User: The target is a DUF3718 domain-containing protein from Gammaproteobacteria.

Target sequence: MKFFASILASFLVVMTLSYSPAVKSADVGALLAGICDNVAADNKGRFRKKLKEAGVKLRDIYDGISCGGQNLVRHAIKTGSAKTGAYIVKRMPASHFAGSGDAEWATGNGFADSPIVTAIAER

Starting nanobody, numbered sequentially along the chain: AVQLQASGGGFVQPGGSLRLSCAASGFTSPIPLMGWFRQAPGKEREFVSAIIMNGGNAYYADSVKGRFTISRDNSKNTVYLQMNSLRAEDTATYYCAALLGFYDYNPDEYDYWGQGTQVTVSS

Reply: Every structure and outcome here reflects a computed view of the interface, not a laboratory measurement.

User: In the binder's CDR3, Asp104 rests on target Cys36, and Asn106 on target Ala30. Is D104L+N106F better, worse or the same as the starting sequence?

Reply: Worse, by prediction. No reliable pose emerges, so the new contacts are unknown. Replacing two polar side chains with hydrophobic ones may not suit this loop, but neither edit can be blamed alone.

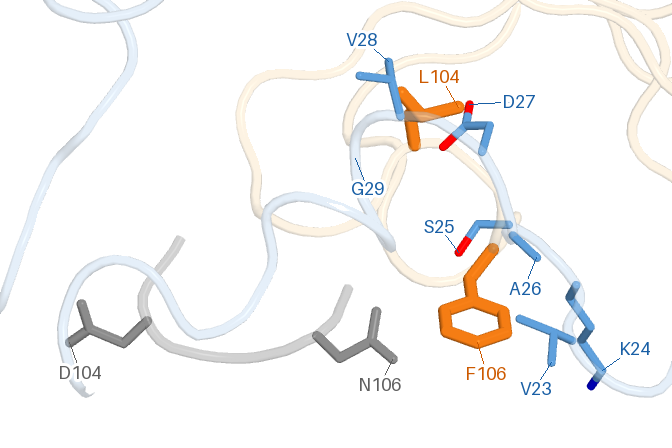
D104L+N106F is overlaid on the earlier pose near target Val23 to Gly29, with old side chains gray, new ones orange and target residues blue. Here and below, any dashes link polar atoms that lie close in one sampled model; the text counts only contacts that most of the models share.

User: Binder Gly55, in CDR2, only grazes target Asp60. Does G55E make the binder stick better?

Reply: No, predicted binding worsens, and the candidate's placement is uncertain. Glutamate might repel Asp60, or the loop may need glycine's flexibility.

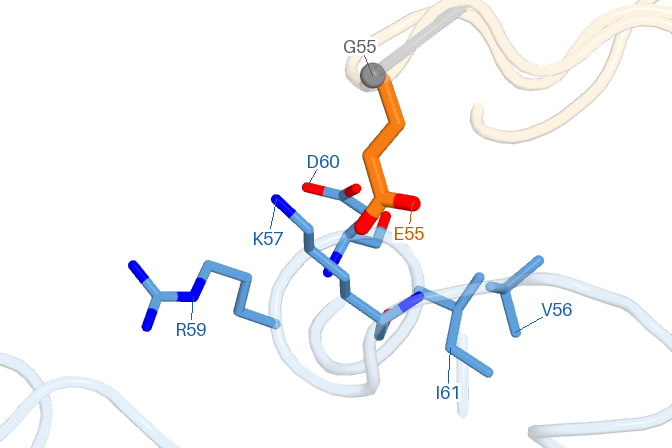
G55E is overlaid on the earlier pose near target Lys57, Arg59 and Asp60.

User: Binder Asn57, also in CDR2, hydrogen-bonds to the backbone of target Gly55. Does N57F bind more tightly or more loosely than the parent sequence?

Reply: More loosely, in the prediction. There is no dependable pose to inspect, but phenylalanine's side chain cannot form that hydrogen bond, which may explain the drop.

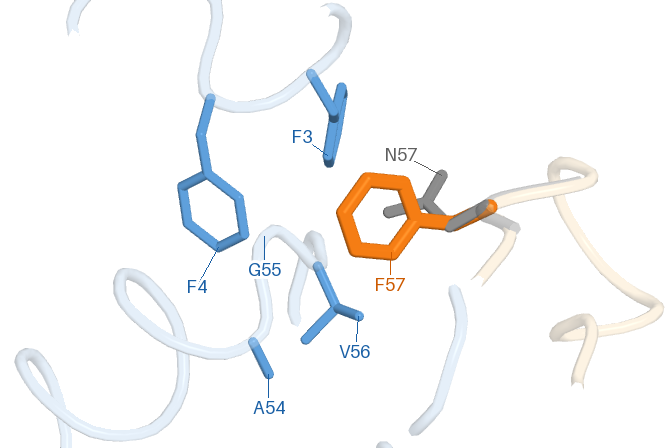
N57F is overlaid on the earlier pose near target Ala54, Gly55 and Val56.

User: Binder Gly55 brushes target Asp60, and Gly101 in CDR3 brushes target Gly64. Is G55R+G101R better, worse or the same?

Reply: It is predicted to be worse, with no trustworthy placement. Both charges at binder position 55 now appear in poorer candidates, hinting at a need for glycine, although Arg101 could also be responsible here.

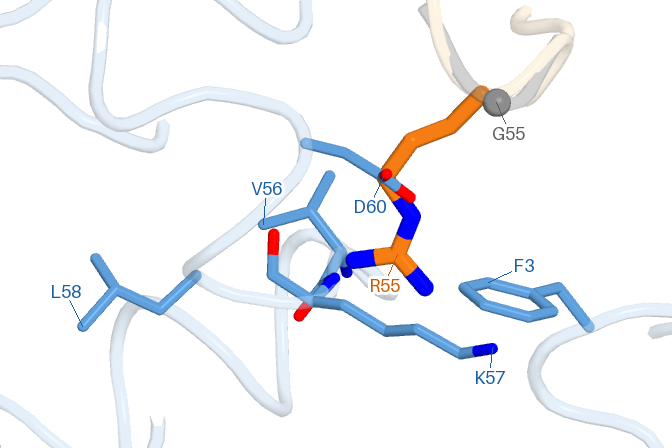
G55R is overlaid on the earlier pose near target Val56, Lys57 and Asp60.

User: Binder Pro32, in CDR1, hardly reaches target Gly64, while Tyr103 in CDR3 skims target Gly34 and Ser66. Does P32F+Y103N improve binding?

Reply: Yes, predicted binding improves greatly, and this becomes the parent sequence. Phe32 lies against target Ile61 and Gly64, while Asn103 only grazes Ser66 and Gly68. The binder shifts, its Phe102 leaving target Ile61 and Gly64 and reaching Gly29. An aromatic ring plausibly covers this nonpolar patch better than proline, though the two edits are not separated.

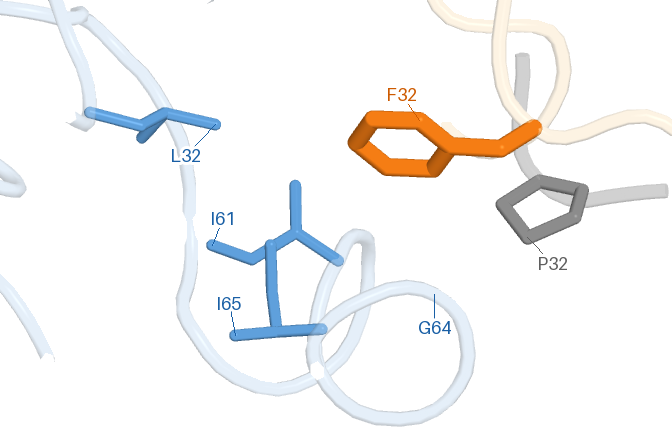
P32F is shown with target Leu32, Ile61, Gly64 and Ile65.

User: Binder Asn103 lightly touches target Ser66 and Gly68, and Tyr110 in CDR3 leans on target Lys24 and Ser25. Is binding tighter or looser with N103D+Y110N?

Reply: Neither; it is expected to bind about as well, so the parent sequence stays. In a shifted pose, Asp103 hydrogen-bonds to target Ser66 and the backbone of Gly68 and Gly69, while Asn110 has no lasting contact. The gain and loss may cancel.

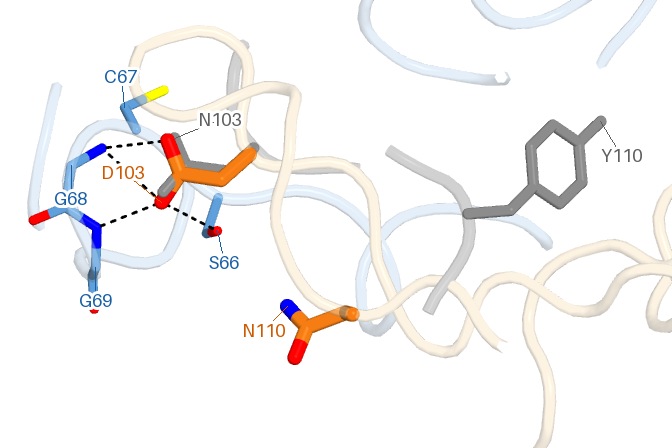
N103D+Y110N is shown near target Ser66 to Gly69, with the old binder overlaid on the new pose.

User: Binder Gly101 makes only glancing contact with target Gly64. Is G101K better, worse or the same?

Reply: Better, by prediction, and the edit is carried forward. Lys101 lies against target Gly64 and Ser66, and the pose adjusts so that binder Phe32 also reaches target Leu32. No salt bridge appears, so the benefit probably comes from added packing.

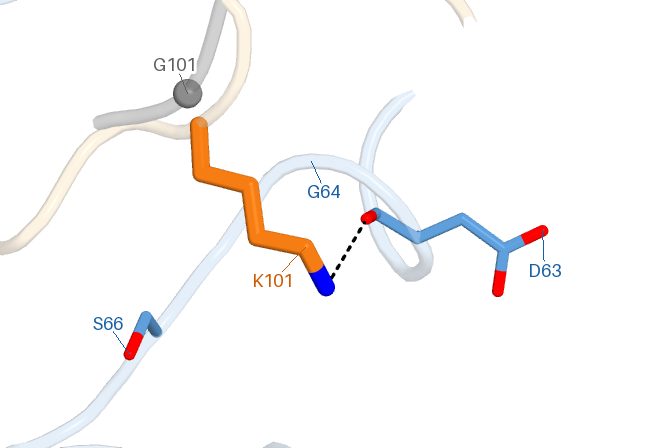
G101K is shown with target Asp63, Gly64 and Ser66.

User: Binder Phe102 contacts target Gly29, Leu32 and Ile65 and pairs its backbone with Gly64 and Ser66. Binder Asp104 sits against target Ala33 to Cys36, hydrogen-bonding to the backbone of Gly34, Ile35, Cys36 and Ser66. Does F102Y+D104S make the binder stick better?

Reply: No, modelled binding weakens. Tyr102 keeps the backbone pairing but loses Ile65, and Ser104 retains only packing against Cys36. Binder Tyr105 also loses hydrogen bonds to target Asp37 and His75. Losing the aspartate's network is a plausible cause, though either edit could contribute.

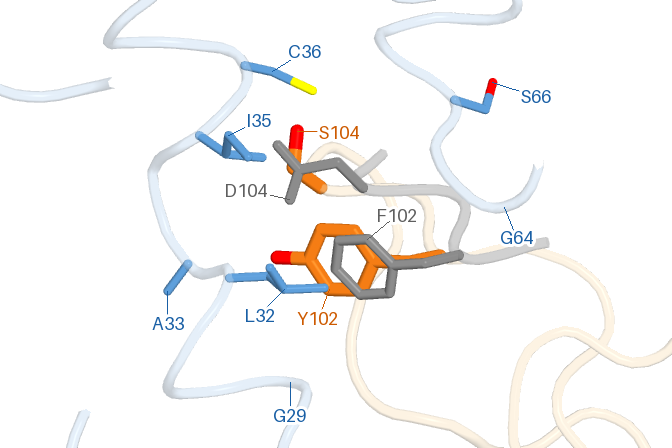
F102Y+D104S is shown with target Gly29, Leu32, Cys36, Gly64 and Ser66.

User: In the binder's CDR2, Ile52 touches target Val28 and Ile61, while Tyr59 rests on target Val28 and Leu31 and hydrogen-bonds to the Ala54 backbone. Does I52L+Y59R bind more tightly or more loosely?

Reply: More loosely, as computed. The pose moves, with Leu52 meeting target Val56 and Arg59 keeping Leu31 while forming a salt bridge to Asp27. Both leave Val28, and the new charge pair apparently cannot make up for the lost contacts.

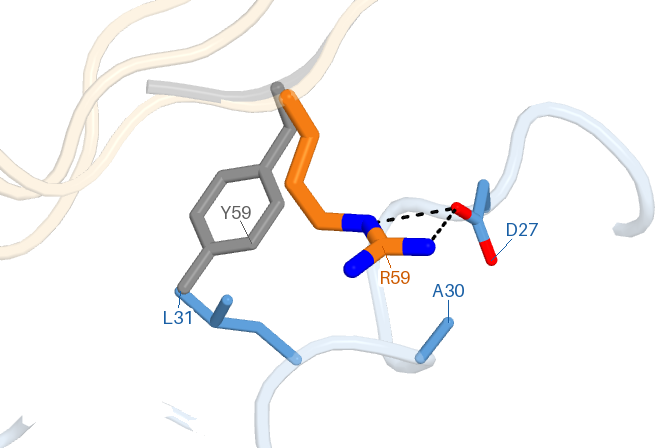
Y59R is shown with target Asp27, Ala30 and Leu31, with the old binder overlaid on the new pose.

User: Binder Asp104 holds the target backbone from Gly34 to Cys36. Is D104H better, worse or the same?

Reply: The prediction is worse. In the altered pose, His104 merely touches Cys36, and binder Tyr105 loses its bond to target Asp37. A bulkier, mostly neutral ring probably cannot replace a carboxylate in accepting hydrogen bonds from backbone NH groups.

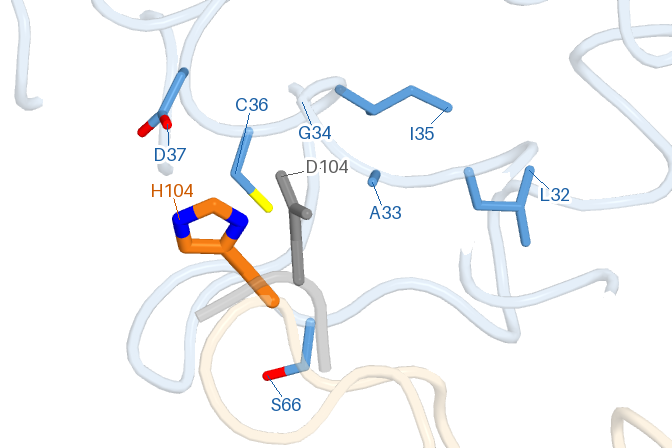
D104H is shown with target Leu32 to Asp37 and Ser66.

User: Binder Phe32 covers target Leu32, Ile61 and Gly64, while binder Tyr110 now has no persistent contact. Does F32N+Y110H improve binding?

Reply: No, predicted binding is far worse. Asn32 touches only Gly64, and His110 finds no stable partner. As the pose changes, binder Phe102 trades target Gly29 and Ile65 for Ile61 and Gly64. This suggests a small polar residue serves the hydrophobic patch poorly, though an effect of His110 cannot be excluded.

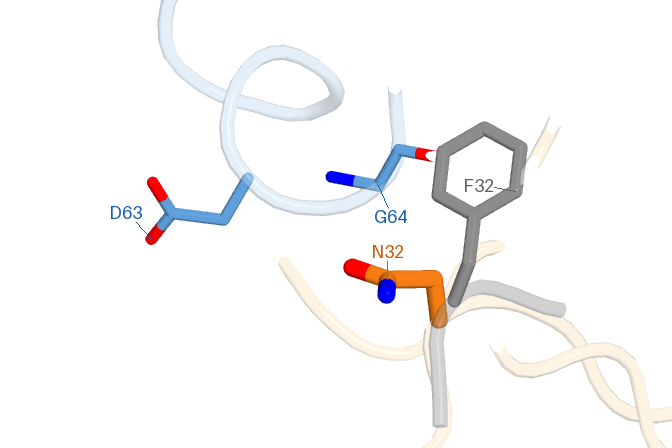
F32N is shown with target Asp63 and Gly64, with the old binder overlaid on the new pose.

User: D104N swaps the binder's carboxylate, bonded to the target's Gly34 to Cys36 backbone, for an amide. Is binding tighter or looser?

Reply: Looser, according to the prediction. The pose shifts, and Asn104 keeps only the Gly34 hydrogen bond and packing against Cys36. Binder Tyr105 again loses its bond to target Asp37. Since asparagine is nearly the same size, the site likely prefers aspartate's charge and paired acceptor oxygens.

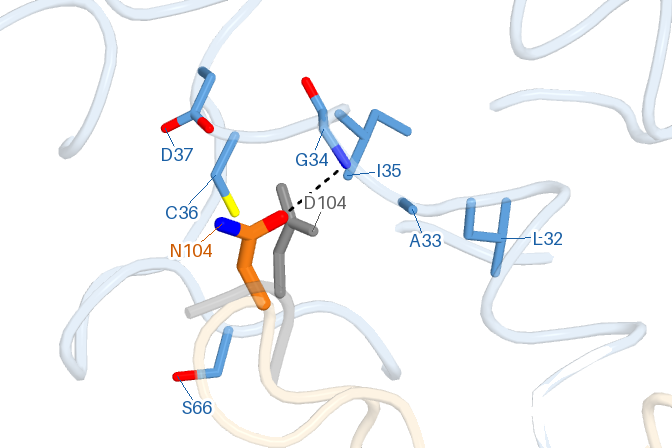
D104N is shown with target Leu32 to Asp37 and Ser66.

User: Binder Asn57 bonds to the backbone of target Gly55. Binder Phe102 touches target Gly29, Leu32 and Ile65, with backbone bonds to Gly64 and Ser66. Is N57Y+F102Y better, worse or the same?

Reply: Better, as modelled, and both edits enter the parent sequence. Tyr57 lies along target Gly55, Val56 and Asp60, hydrogen-bonding to Asp60 and the Lys57 backbone. Tyr102 keeps its backbone pairing and adds a bond to the backbone of target Leu32. In the shifted pose, binder Asp104 leaves target Gly34 and bonds to the Gly68 backbone. A hydroxyl could explain why Tyr57 fits where phenylalanine fares poorly, but neither edit earns the credit alone.

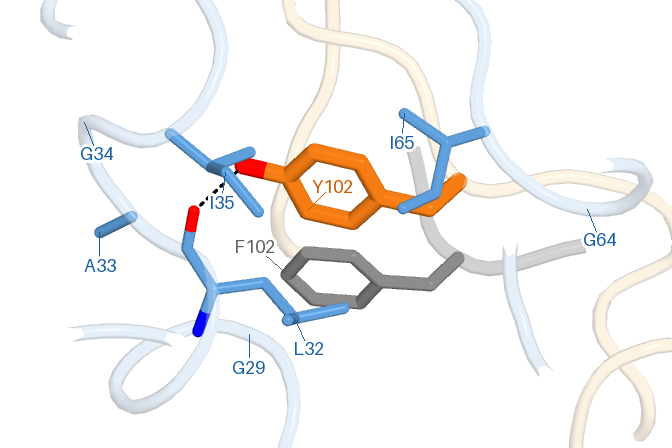
F102Y is shown with target Gly29, Leu32, Gly64 and Ile65.

User: Binder Tyr57 bonds to target Lys57 and Asp60, and binder Tyr102 to target Leu32, Gly64 and Ser66. Does Y57F+Y102N make the binder stick better?

Reply: No, binding is expected to be much worse, and no credible pose remains. Removing the hydroxyl at 57 and the ring at 102 may undermine CDR2 and CDR3 together, but there are no contacts to confirm that.

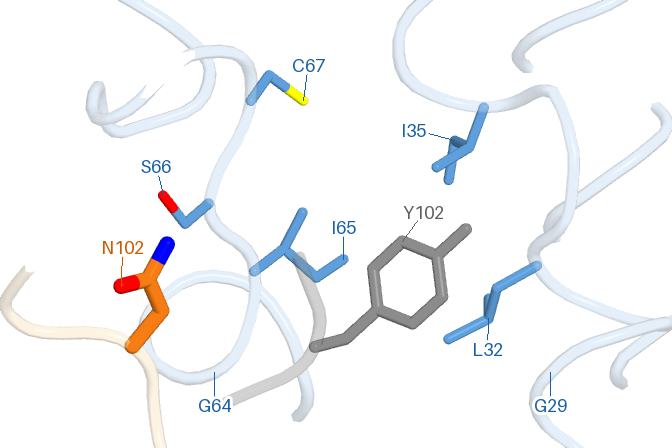
Y102N is overlaid on the earlier pose near target Leu32, Gly64, Ile65 and Ser66.

User: Binder Phe32 sits against target Leu32, Ile61 and Gly64, while Glu109 in CDR3 has no regular partner on the target. Does F32Y+E109L bind more tightly or more loosely?

Reply: More loosely, by prediction. The binder shifts, Tyr32 keeps Ile61 and Gly64 but loses Leu32, and Leu109 makes no lasting contact. The hydroxyl may be unwelcome on this nonpolar patch, although Leu109 could act indirectly.

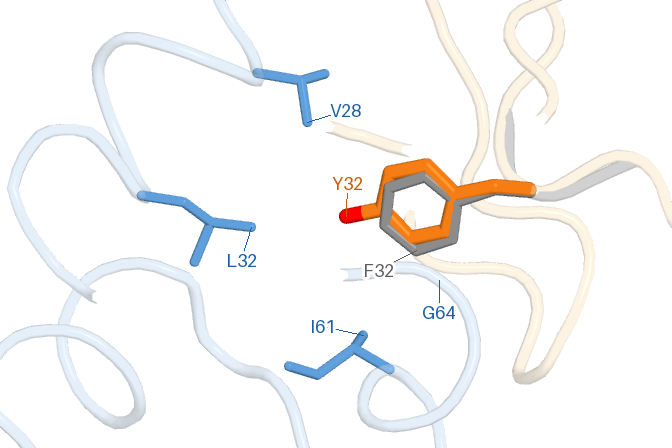
F32Y is shown with target Val28, Leu32, Ile61 and Gly64, with the old binder overlaid on the new pose.

User: Binder Tyr59 contacts target Val28, Leu31 and Ala54, hydrogen-bonding to the Ala54 backbone. Is Y59D better, worse or the same?

Reply: About the same in the prediction, so Tyr59 stays. In a shifted pose, Asp59 keeps Val28 and bonds to the backbone of target Gly29, but sits near the similarly charged Asp27. Binder Leu33 and Phe47 also lose packing. These contacts do not readily explain the even outcome.

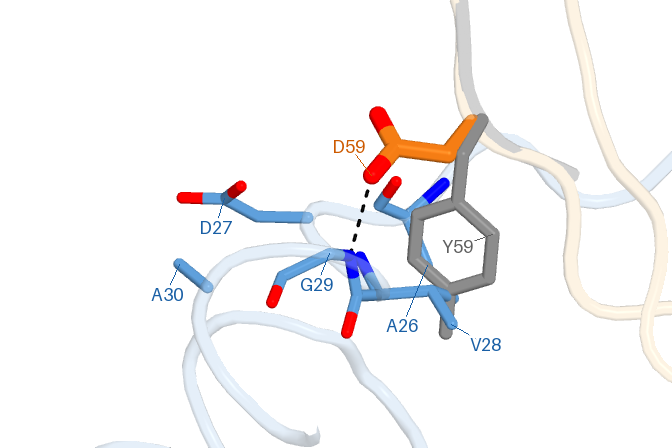
Y59D is shown with target Ala26 to Ala30, with the old binder overlaid on the new pose.

User: Which candidate ranks highest overall, and what does this target want from a binder?

Reply: P32F+N57Y+G101K+F102Y+Y103N ranks highest, with predicted binding far better than that of the starting nanobody.

Its sequence: AVQLQASGGGFVQPGGSLRLSCAASGFTSPIFLMGWFRQAPGKEREFVSAIIMNGGYAYYADSVKGRFTISRDNSKNTVYLQMNSLRAEDTATYYCAALLKYNDYNPDEYDYWGQGTQVTVSS

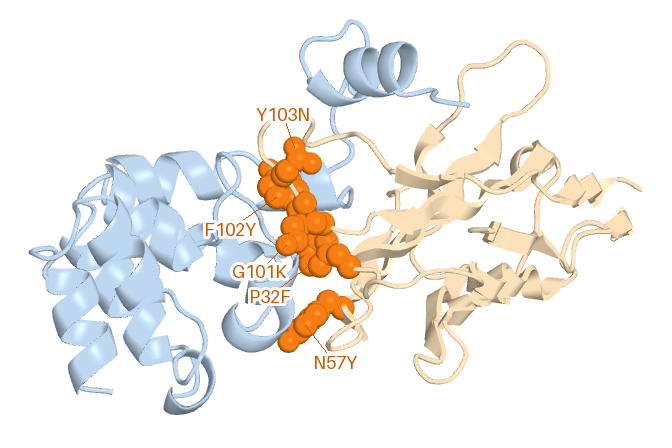
The whole complex is shown with the target pale blue, the binder pale orange and side chains that differ from the start as orange spheres.

The predictions favor hydrophobic packing on target Leu32 and Ile61, surrounded by hydrogen bonds to the target's backbone. Single edits support binder Lys101, which reaches along target Gly64 to Ser66, and Asp104, whose carboxylate near target Cys36 outperforms asparagine and histidine. Paired edits suggest a nonpolar aromatic ring at binder position 32, a hydrogen-bonding tyrosine at 57, and an aromatic residue at 102, whose backbone pairs with target Gly64 and Ser66.

Binder position 59 tolerates aspartate, and 103 appears to accept small polar residues. The predictions disfavor glutamate in place of binder Gly55, phenylalanine at 57 and replacing Asp104. Less directly, they argue against I52L+Y59R and against small polar side chains at 32 or 102.